The nanobody studied here covered a stretch of loops on acyl-[acyl-carrier-protein]--UDP-N-acetylglucosamine O-acyltransferase from Verrucomicrobiota, a surface mixing hydrophobic side chains, charged groups and exposed backbone. Nothing was measured: all structures were predicted, and all binding outcomes were inferred from them.

Target sequence: MIETKVHPTAIVDPSAKIGASTEIGPFSIVGSQVTIGDKTIVQSHVVIEGEVEIGTGNFIGHGAVIGAPPQDVSFSPERKTKVEIGNHNIIREYCTIHRGTAEASATKLVIRTF

Starting nanobody: QVQLQESGGGLVQAGGSLRLSCAVSGSGIFIRQTDWYRQAPGKQRELVASLSAFGATDYADSVKGRFTITRDNAKNTVYLQMNSLKPEDTAVYYCHAIILELGERAIENDYWGQGTQVTVSS

Predicted starting complex, target first:
């Protein structure tokens, strides 16, 4: 099994679950409620916060922000909202994917299987 | 289509130096890892050096301190600087890469170069 590689400047919470062969690039931040599957690339300066599930084989471009609370002023941090990203997705540079605003809701990216 | 082209091999006397190059061609790709392997006559192919996407390196014990793997991101080219060469370094050297192809989806494949001969004479 190929080791997970985390750049020394990245900050990965010890509670995060990071799969095999996943690489975390420089200056990226991975929060405590984050799960990342195998073979995913997280480039530099990526922030993954909140409850986030990311599957296998994804590519997350530089500066992406995943799981930030929505910009809606009615959002409460106590709401259980999350982001779910399937497998083999490409998240472009500086893309922002917010958590949902409703209790028990999720922001999902569709898995494109063949 | 992704292609790997090695260059820089040749004949060198023991104690000398060579620099191998591996140019990676292709659009819409991300190079996850690049490796140099070598295969001496009658032996199995062995890993010599590895370089991850974000700069982590690993070396076979037999080459530590003598070989250095680096990458020029602008040229998508990986180098193996080989110093203090010994006759036992004689082999065909192969570039290998694990590459994400970023089309509609991120798809991982591995690729090999054709190899370049390094011969170290005593």
């Amino acid at each position: 099994m190929i080791e997970t590689k985390v750049h020394p400047t990245a900050i990965v919470d010890p509670s995060a679950k990071i799969g095999a062969s996943t690489e975390i690039g420089p200056f990226s931040i991975v929060g405590s409620q984050v799960t990342i599957g195998d073979k995913t690339i997280v480039q530099s300066h990526v922030v993954i916060e909140g409850e986030v599930e990311i599957g296998t084989g994804n590519f997350i471009g530089h500066g992406a922000v995943i799981g930030a609370p929505p910009q809606d002023v009615s959002f409460s941090p106590e709401r259980k909202t999350k982001v779910e990203i399937g497998n083999h997705n490409i998240i472009r540079e500086y893309c922002t994917i917010h958590r949902g605003t409703a209790e028990a809701s999720a922001t999902k990216l569709v898995i494109r299987t063949f | 289509q992704v292609q790997l082209q090695e260059s820089g091999g040749g004949l060198v006397q023991a104690g000398g130096s060579l620099r191998l190059s591996c140019a990676v061609s292709g659009s819409g790709i991300f190079i996850r890892q690049t490796d140099w392997y070598r295969q001496a006559p009658g032996k199995q192919r062995e890993l010599v050096a590895s370089l991850s996407a974000f700069g982590a390196t690993d070396y076979a014990d037999s080459v530590k301190g003598r070989f250095t793997i680096t990458r020029d991101n602008a040229k998508n080219t990986v180098y193996l600087q080989m110093n203090s060469l010994k006759p036992e370094d004689t082999a065909v050297y192969y570039c290998h890469a694990i590459i994400l192809e970023l089309g509609e989806r991120a798809i991982e494949n591995d690729y090999w170069g054709q190899g370049t001969q390094v011969t170290v004479s005593s």

Residues are numbered sequentially along each chain, without an antibody numbering scheme. All swaps were in the binder, and each round was compared with the baseline, the best design up to that point.

## Round 1: F30Y/L102E

Binder F30, in CDR1, rested on target I41 and F59, and L102, in CDR3, on target F59 and I90. The predicted consequence of F30Y/L102E for complex formation was a large loss. No reliable pose emerged. Both swaps brought polarity to a hydrophobic patch, so either could have been responsible.

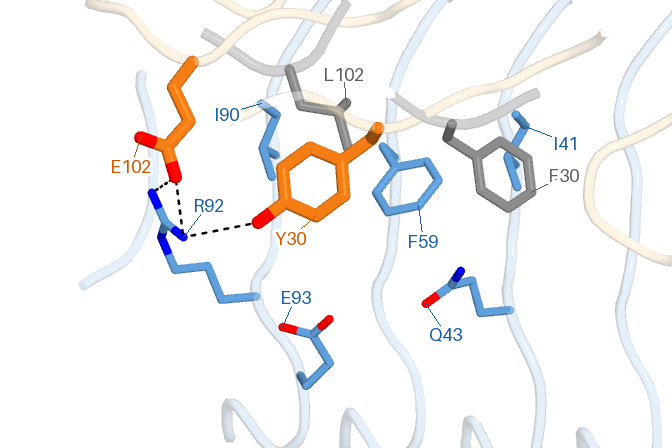
F30Y/L102E near target I41, F59 and I90, with old side chains gray, new ones orange and target residues blue. In every panel, a dashed line is a polar contact in that particular model; only those that persist from model to model count as bonds in the text.

## Round 2: F30D

F30D altered only the ring lying on target I41 and F59. Much weaker binding was computed, and the binder could not be placed with confidence. A short, charged aspartate is probably a poor cover for these nonpolar side chains.

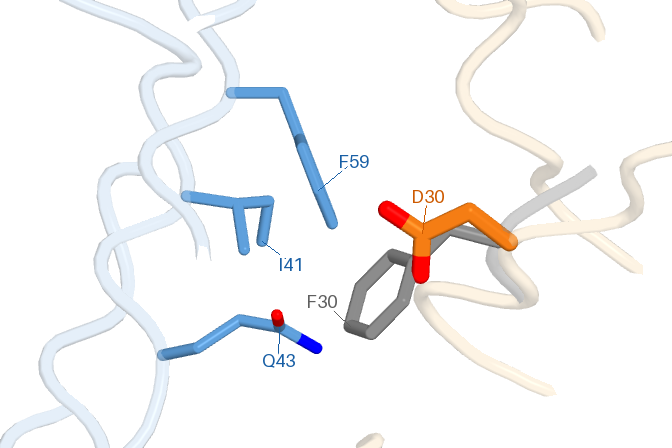
F30D, overlaid on the baseline pose, with target I41, Q43 and F59.

## Round 3: L100M

Binder L100, in CDR3, touched target F59. L100M appeared beneficial to predicted binding and entered the baseline. Methionine kept F59 and also reached target I41, suggesting that a longer, flexible hydrophobic chain spanned the patch better.

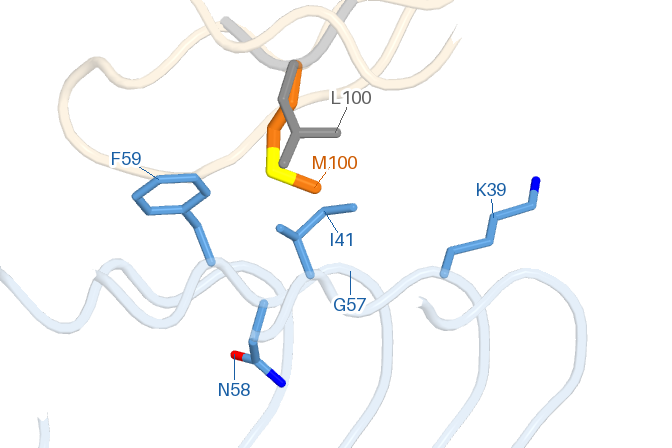
L100M beside target I41, G57 and F59.

## Round 4: L51M/A53P

In CDR2, L51 had no lasting target contact and A53 grazed target E23. L51M/A53P brought a large predicted loss in complex formation, leaving no dependable pose. Proline restricts the backbone and lacks an amide hydrogen, so it may have distorted the loop, though it was not tested alone.

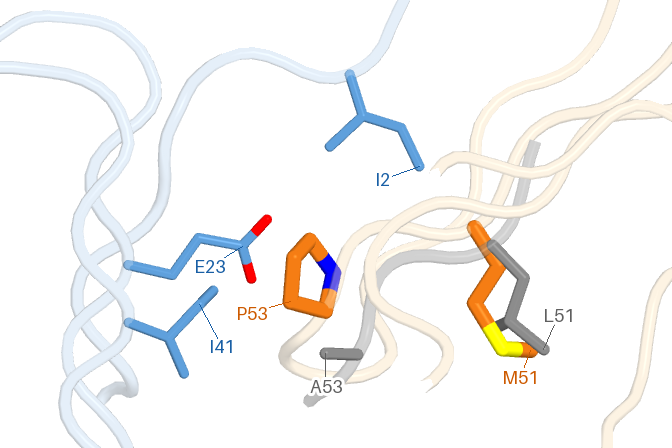
L51M/A53P, overlaid on the baseline pose, with target I2, E23 and I41.

## Round 5: F30R/E104Y

Binder F30 covered target I41 and F59, while E104, in CDR3, brushed target I90. Computed binding for F30R/E104Y was far weaker. R30 kept F59 and formed a salt bridge with target E93, but left I41 and approached the like-charged target R92. Y104 only skimmed target I90 and I111. Lost packing and repulsion may have outweighed the new bridge.

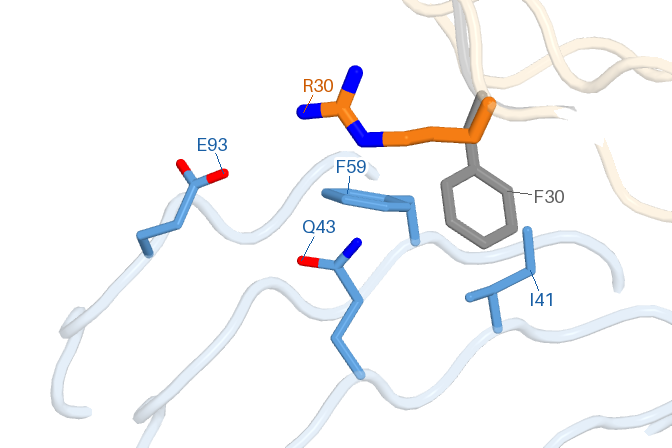
F30R with target I41, F59 and E93.

## Round 6: L51F/A106F

Binder L51 had no steady partner on the target, whereas A106, in CDR3, lay against target H88 and hydrogen-bonded to it through the backbone. L51F/A106F appeared highly detrimental to predicted binding. The pose became uncertain. A ring at 106 may have blocked the close backbone approach, although L51F could also have disturbed the nanobody itself.

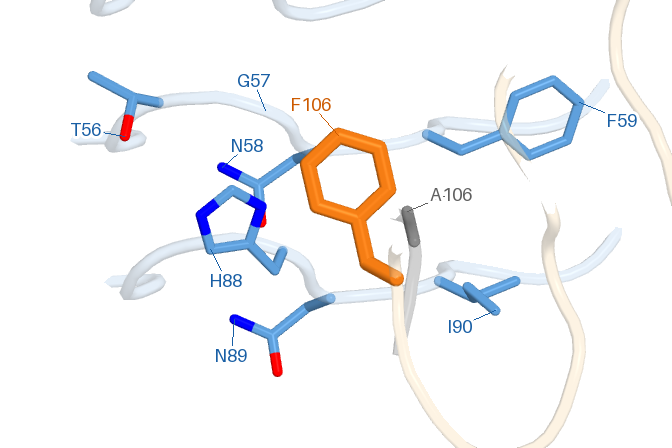
A106F, overlaid on the baseline pose, near target H88, N89 and I90.

## Round 7: F30L

F30L exchanged the ring on target I41 and F59 for a branched chain. The predicted effect on complex formation was a large loss. Leucine still touched both residues, but binder R32 lost target K39 and binder F54 lost target P26, while gaining other contacts. Hydrophobicity alone seemed insufficient, and a flat ring may matter here.

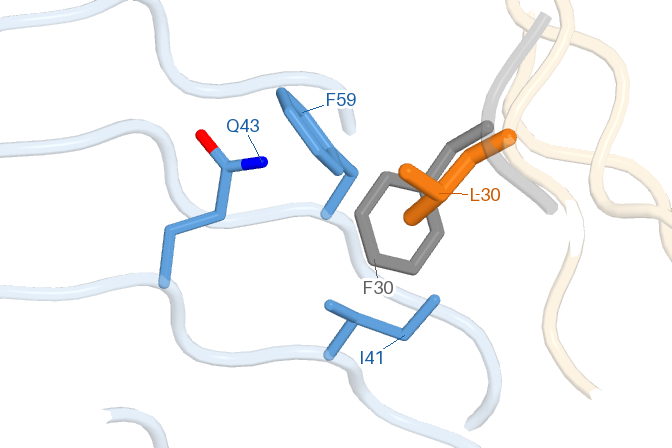
F30L against target I41, Q43 and F59.

## Round 8: M100L/A106S

Binder M100 bridged target I41 and F59, and A106 held target H88. For M100L/A106S, the computation gave much weaker binding and no trustworthy pose. This variant was simply the starting design plus A106S, which implicated serine in the loss of the pose. Its hydroxyl may have interfered with the backbone bonds to H88.

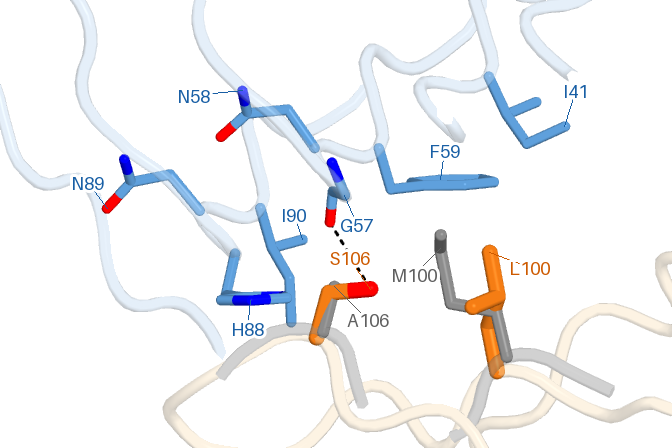
M100L/A106S with target I41, F59 and H88.

## Round 9: L51M/S52D

Binder L51 made no regular target contact, and its CDR2 neighbor S52 lightly touched target E23. L51M/S52D appeared inconsequential for predicted binding and was not kept. M51 likewise found no partner. D52 formed a salt bridge with target K5, perhaps offset by lost contacts from binder R32 to target K39 and binder A56 to K5. The tolerance of L51M here pointed to proline as the problem in round 4.

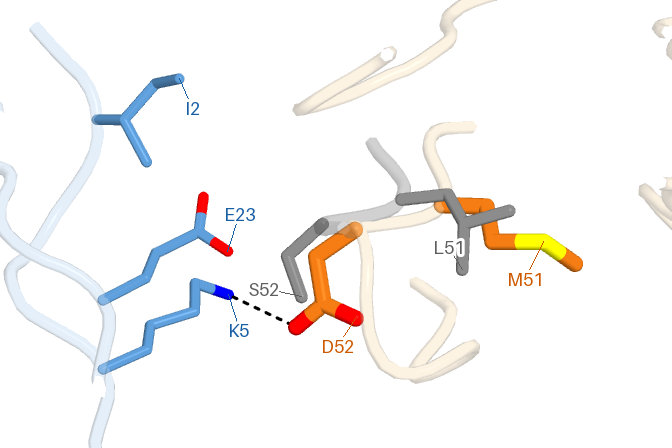
L51M/S52D near target I2, K5 and E23.

## Round 10: F30H/S52G

Binder F30 sat on target I41 and F59, with S52 just reaching target E23. F30H/S52G yielded a predicted gain in complex formation, and both swaps joined the baseline. H30 preserved the packing and added a hydrogen bond to E23. G52 had no steady contact, but binder A53 settled against target K5 and E23. A flat ring able to donate a hydrogen bond plausibly suited this site, though glycine may have shared the credit.

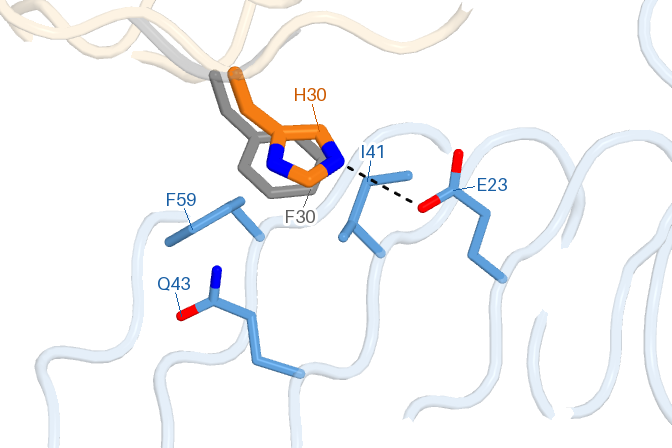
F30H with target E23, I41 and F59.

## Round 11: A53E/A56L

In CDR2, A53 lay against target K5 and E23, and A56 grazed K5. Computed for A53E/A56L was far weaker binding. E53 kept both contacts but placed its negative charge near E23, while L56 leaned on K5. Repulsion was a likely cause, although the added bulk at 56 could have contributed.

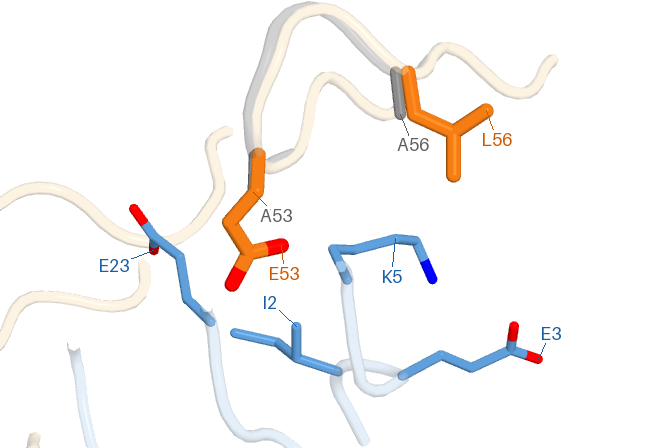
A53E/A56L beside target K5 and E23.

## Round 12: F54D/I98R

Binder F54, in CDR2, spread over target K5, H7, I24 and G25, and I98, in CDR3, touched target I2. F54D/I98R appeared strongly detrimental to predicted binding, and no convincing pose was found. Each swap replaced hydrophobic packing with a charge, and their effects could not be separated.

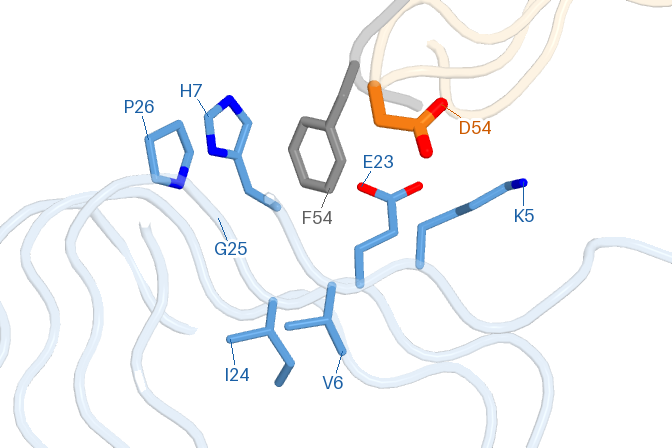
F54D, overlaid on the baseline pose, with target K5, H7, I24 and G25.

## Round 13: R32S/R105N

Binder R32, in CDR1, touched target I2 and I41, bonded to the backbone of target S21 and formed a salt bridge with target E23. R105, in CDR3, rested on target H88. R32S/R105N produced a large predicted loss in complex formation. S32 made only a hydrogen bond to E23, and N105 merely brushed target H88, I90 and R112. The shorter side chains probably lacked the necessary reach.

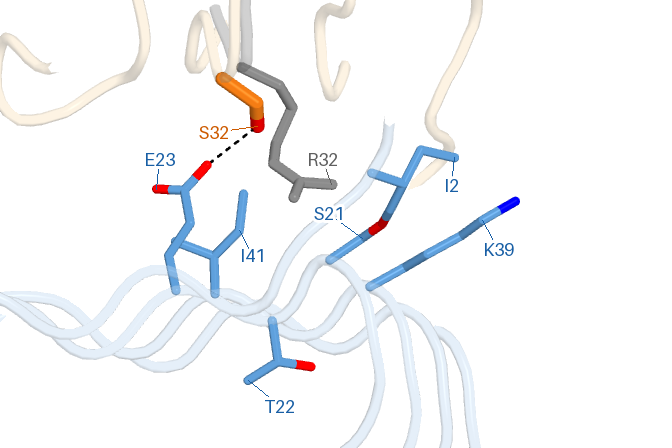
R32S with target I2, S21, E23 and I41.

## Round 14: E104R/R105G

Binder E104 skimmed target I90, and R105 leaned on target H88. Binding computed for E104R/R105G was much weaker, with the binder's placement unresolved. Glycine removed the side chain that met H88 and may have loosened CDR3, and an arginine one position earlier apparently did not compensate.

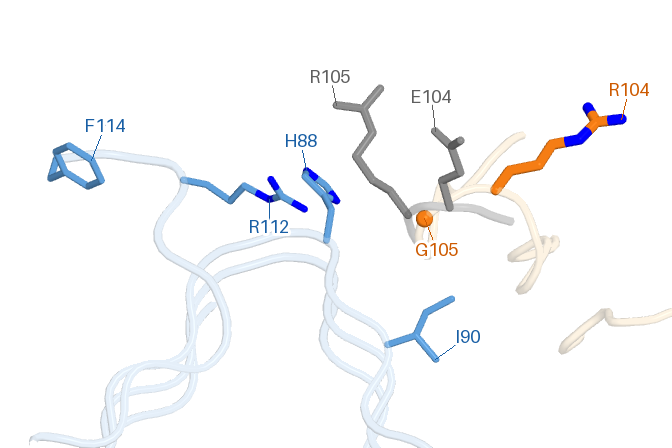
E104R/R105G near target H88, I90 and R112.

## Round 15: A56S/I98V

Binder A56 lay at the edge of contact with target K5, and I98 touched target I2. A56S/I98V appeared beneficial to predicted binding and became part of the baseline. Both contacts persisted, and binder R32 gained a further hydrogen bond to target S21. These small differences did not clearly explain the gain or assign it to either swap.

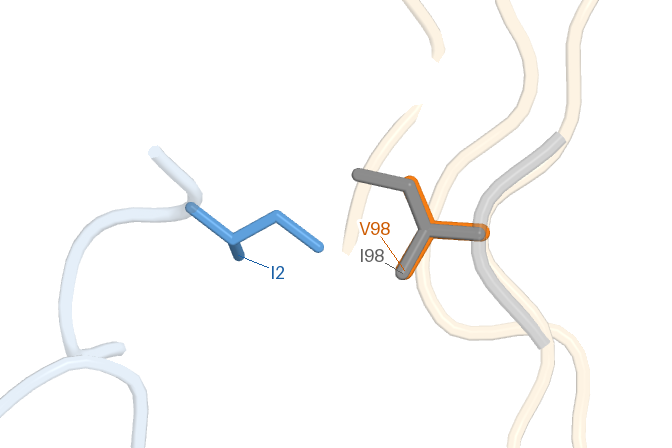
I98V beside target I2.

## Round 16: F54Y/A106I

Binder F54 covered target K5, H7 and I24 to P26, while A106 was hydrogen-bonded to target H88. The predicted result of F54Y/A106I for complex formation was a large loss. Y54 met target E23 but left K5 and I24. I106 touched H88 and target I90 without the backbone hydrogen bonds, and binder A53 and Q33 also lost contacts. Either enlarged side chain may have displaced its loop.

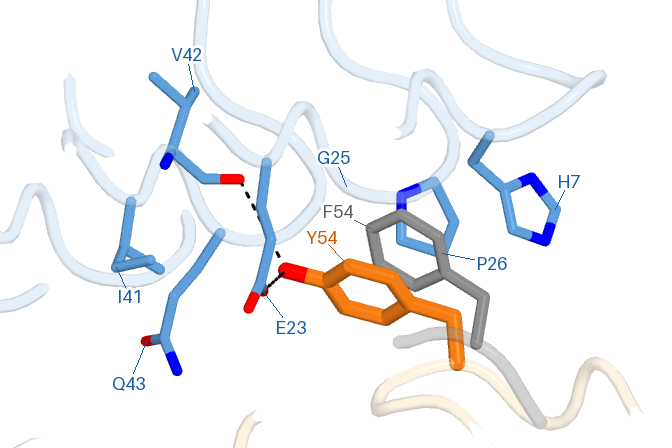
F54Y with target H7, E23, G25 and P26.

## What the target asks of a binder

The best design came from round 15 and carried F30H/S52G/A56S/I98V/L100M. Its predicted binding was far better than that of the start, and its interface was modelled with confidence.

Final nanobody: QVQLQESGGGLVQAGGSLRLSCAVSGSGIHIRQTDWYRQAPGKQRELVASLGAFGSTDYADSVKGRFTITRDNAKNTVYLQMNSLKPEDTAVYYCHAVIMELGERAIENDYWGQGTQVTVSS

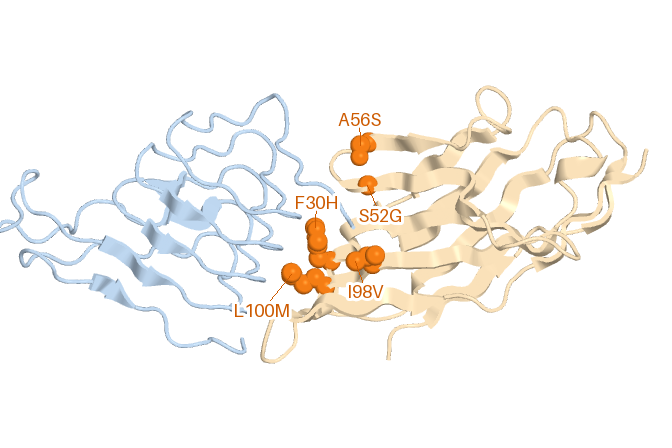
The final complex, with the target pale blue, the binder pale orange and side chains differing from the start as orange spheres.

The predictions favored covering the hydrophobic patch of target I41, F59 and I90 with a compact, flat ring at binder position 30, methionine at 100 and leucine at 102. Histidine at 30 also reached target E23, as did arginine at 32, which bonded to target S21 as well. In CDR2, they favored a small residue at 53 and phenylalanine at 54, lying along target K5, H7 and I24 to P26. A modest hydrophobic side chain at 98 met target I2. Target H88 was best served by arginine at 105 and alanine at 106, whose backbone supplied the hydrogen bonds.

The predictions disfavored aspartate, arginine or leucine at 30, charge in place of hydrophobic packing, proline or glutamate at 53, shorter side chains at 32 and 105, and anything tried in place of alanine at 106. A new salt bridge did not guarantee a predicted gain. Because most swaps came in pairs, these preferences were best supported at positions 30, 100 and 106.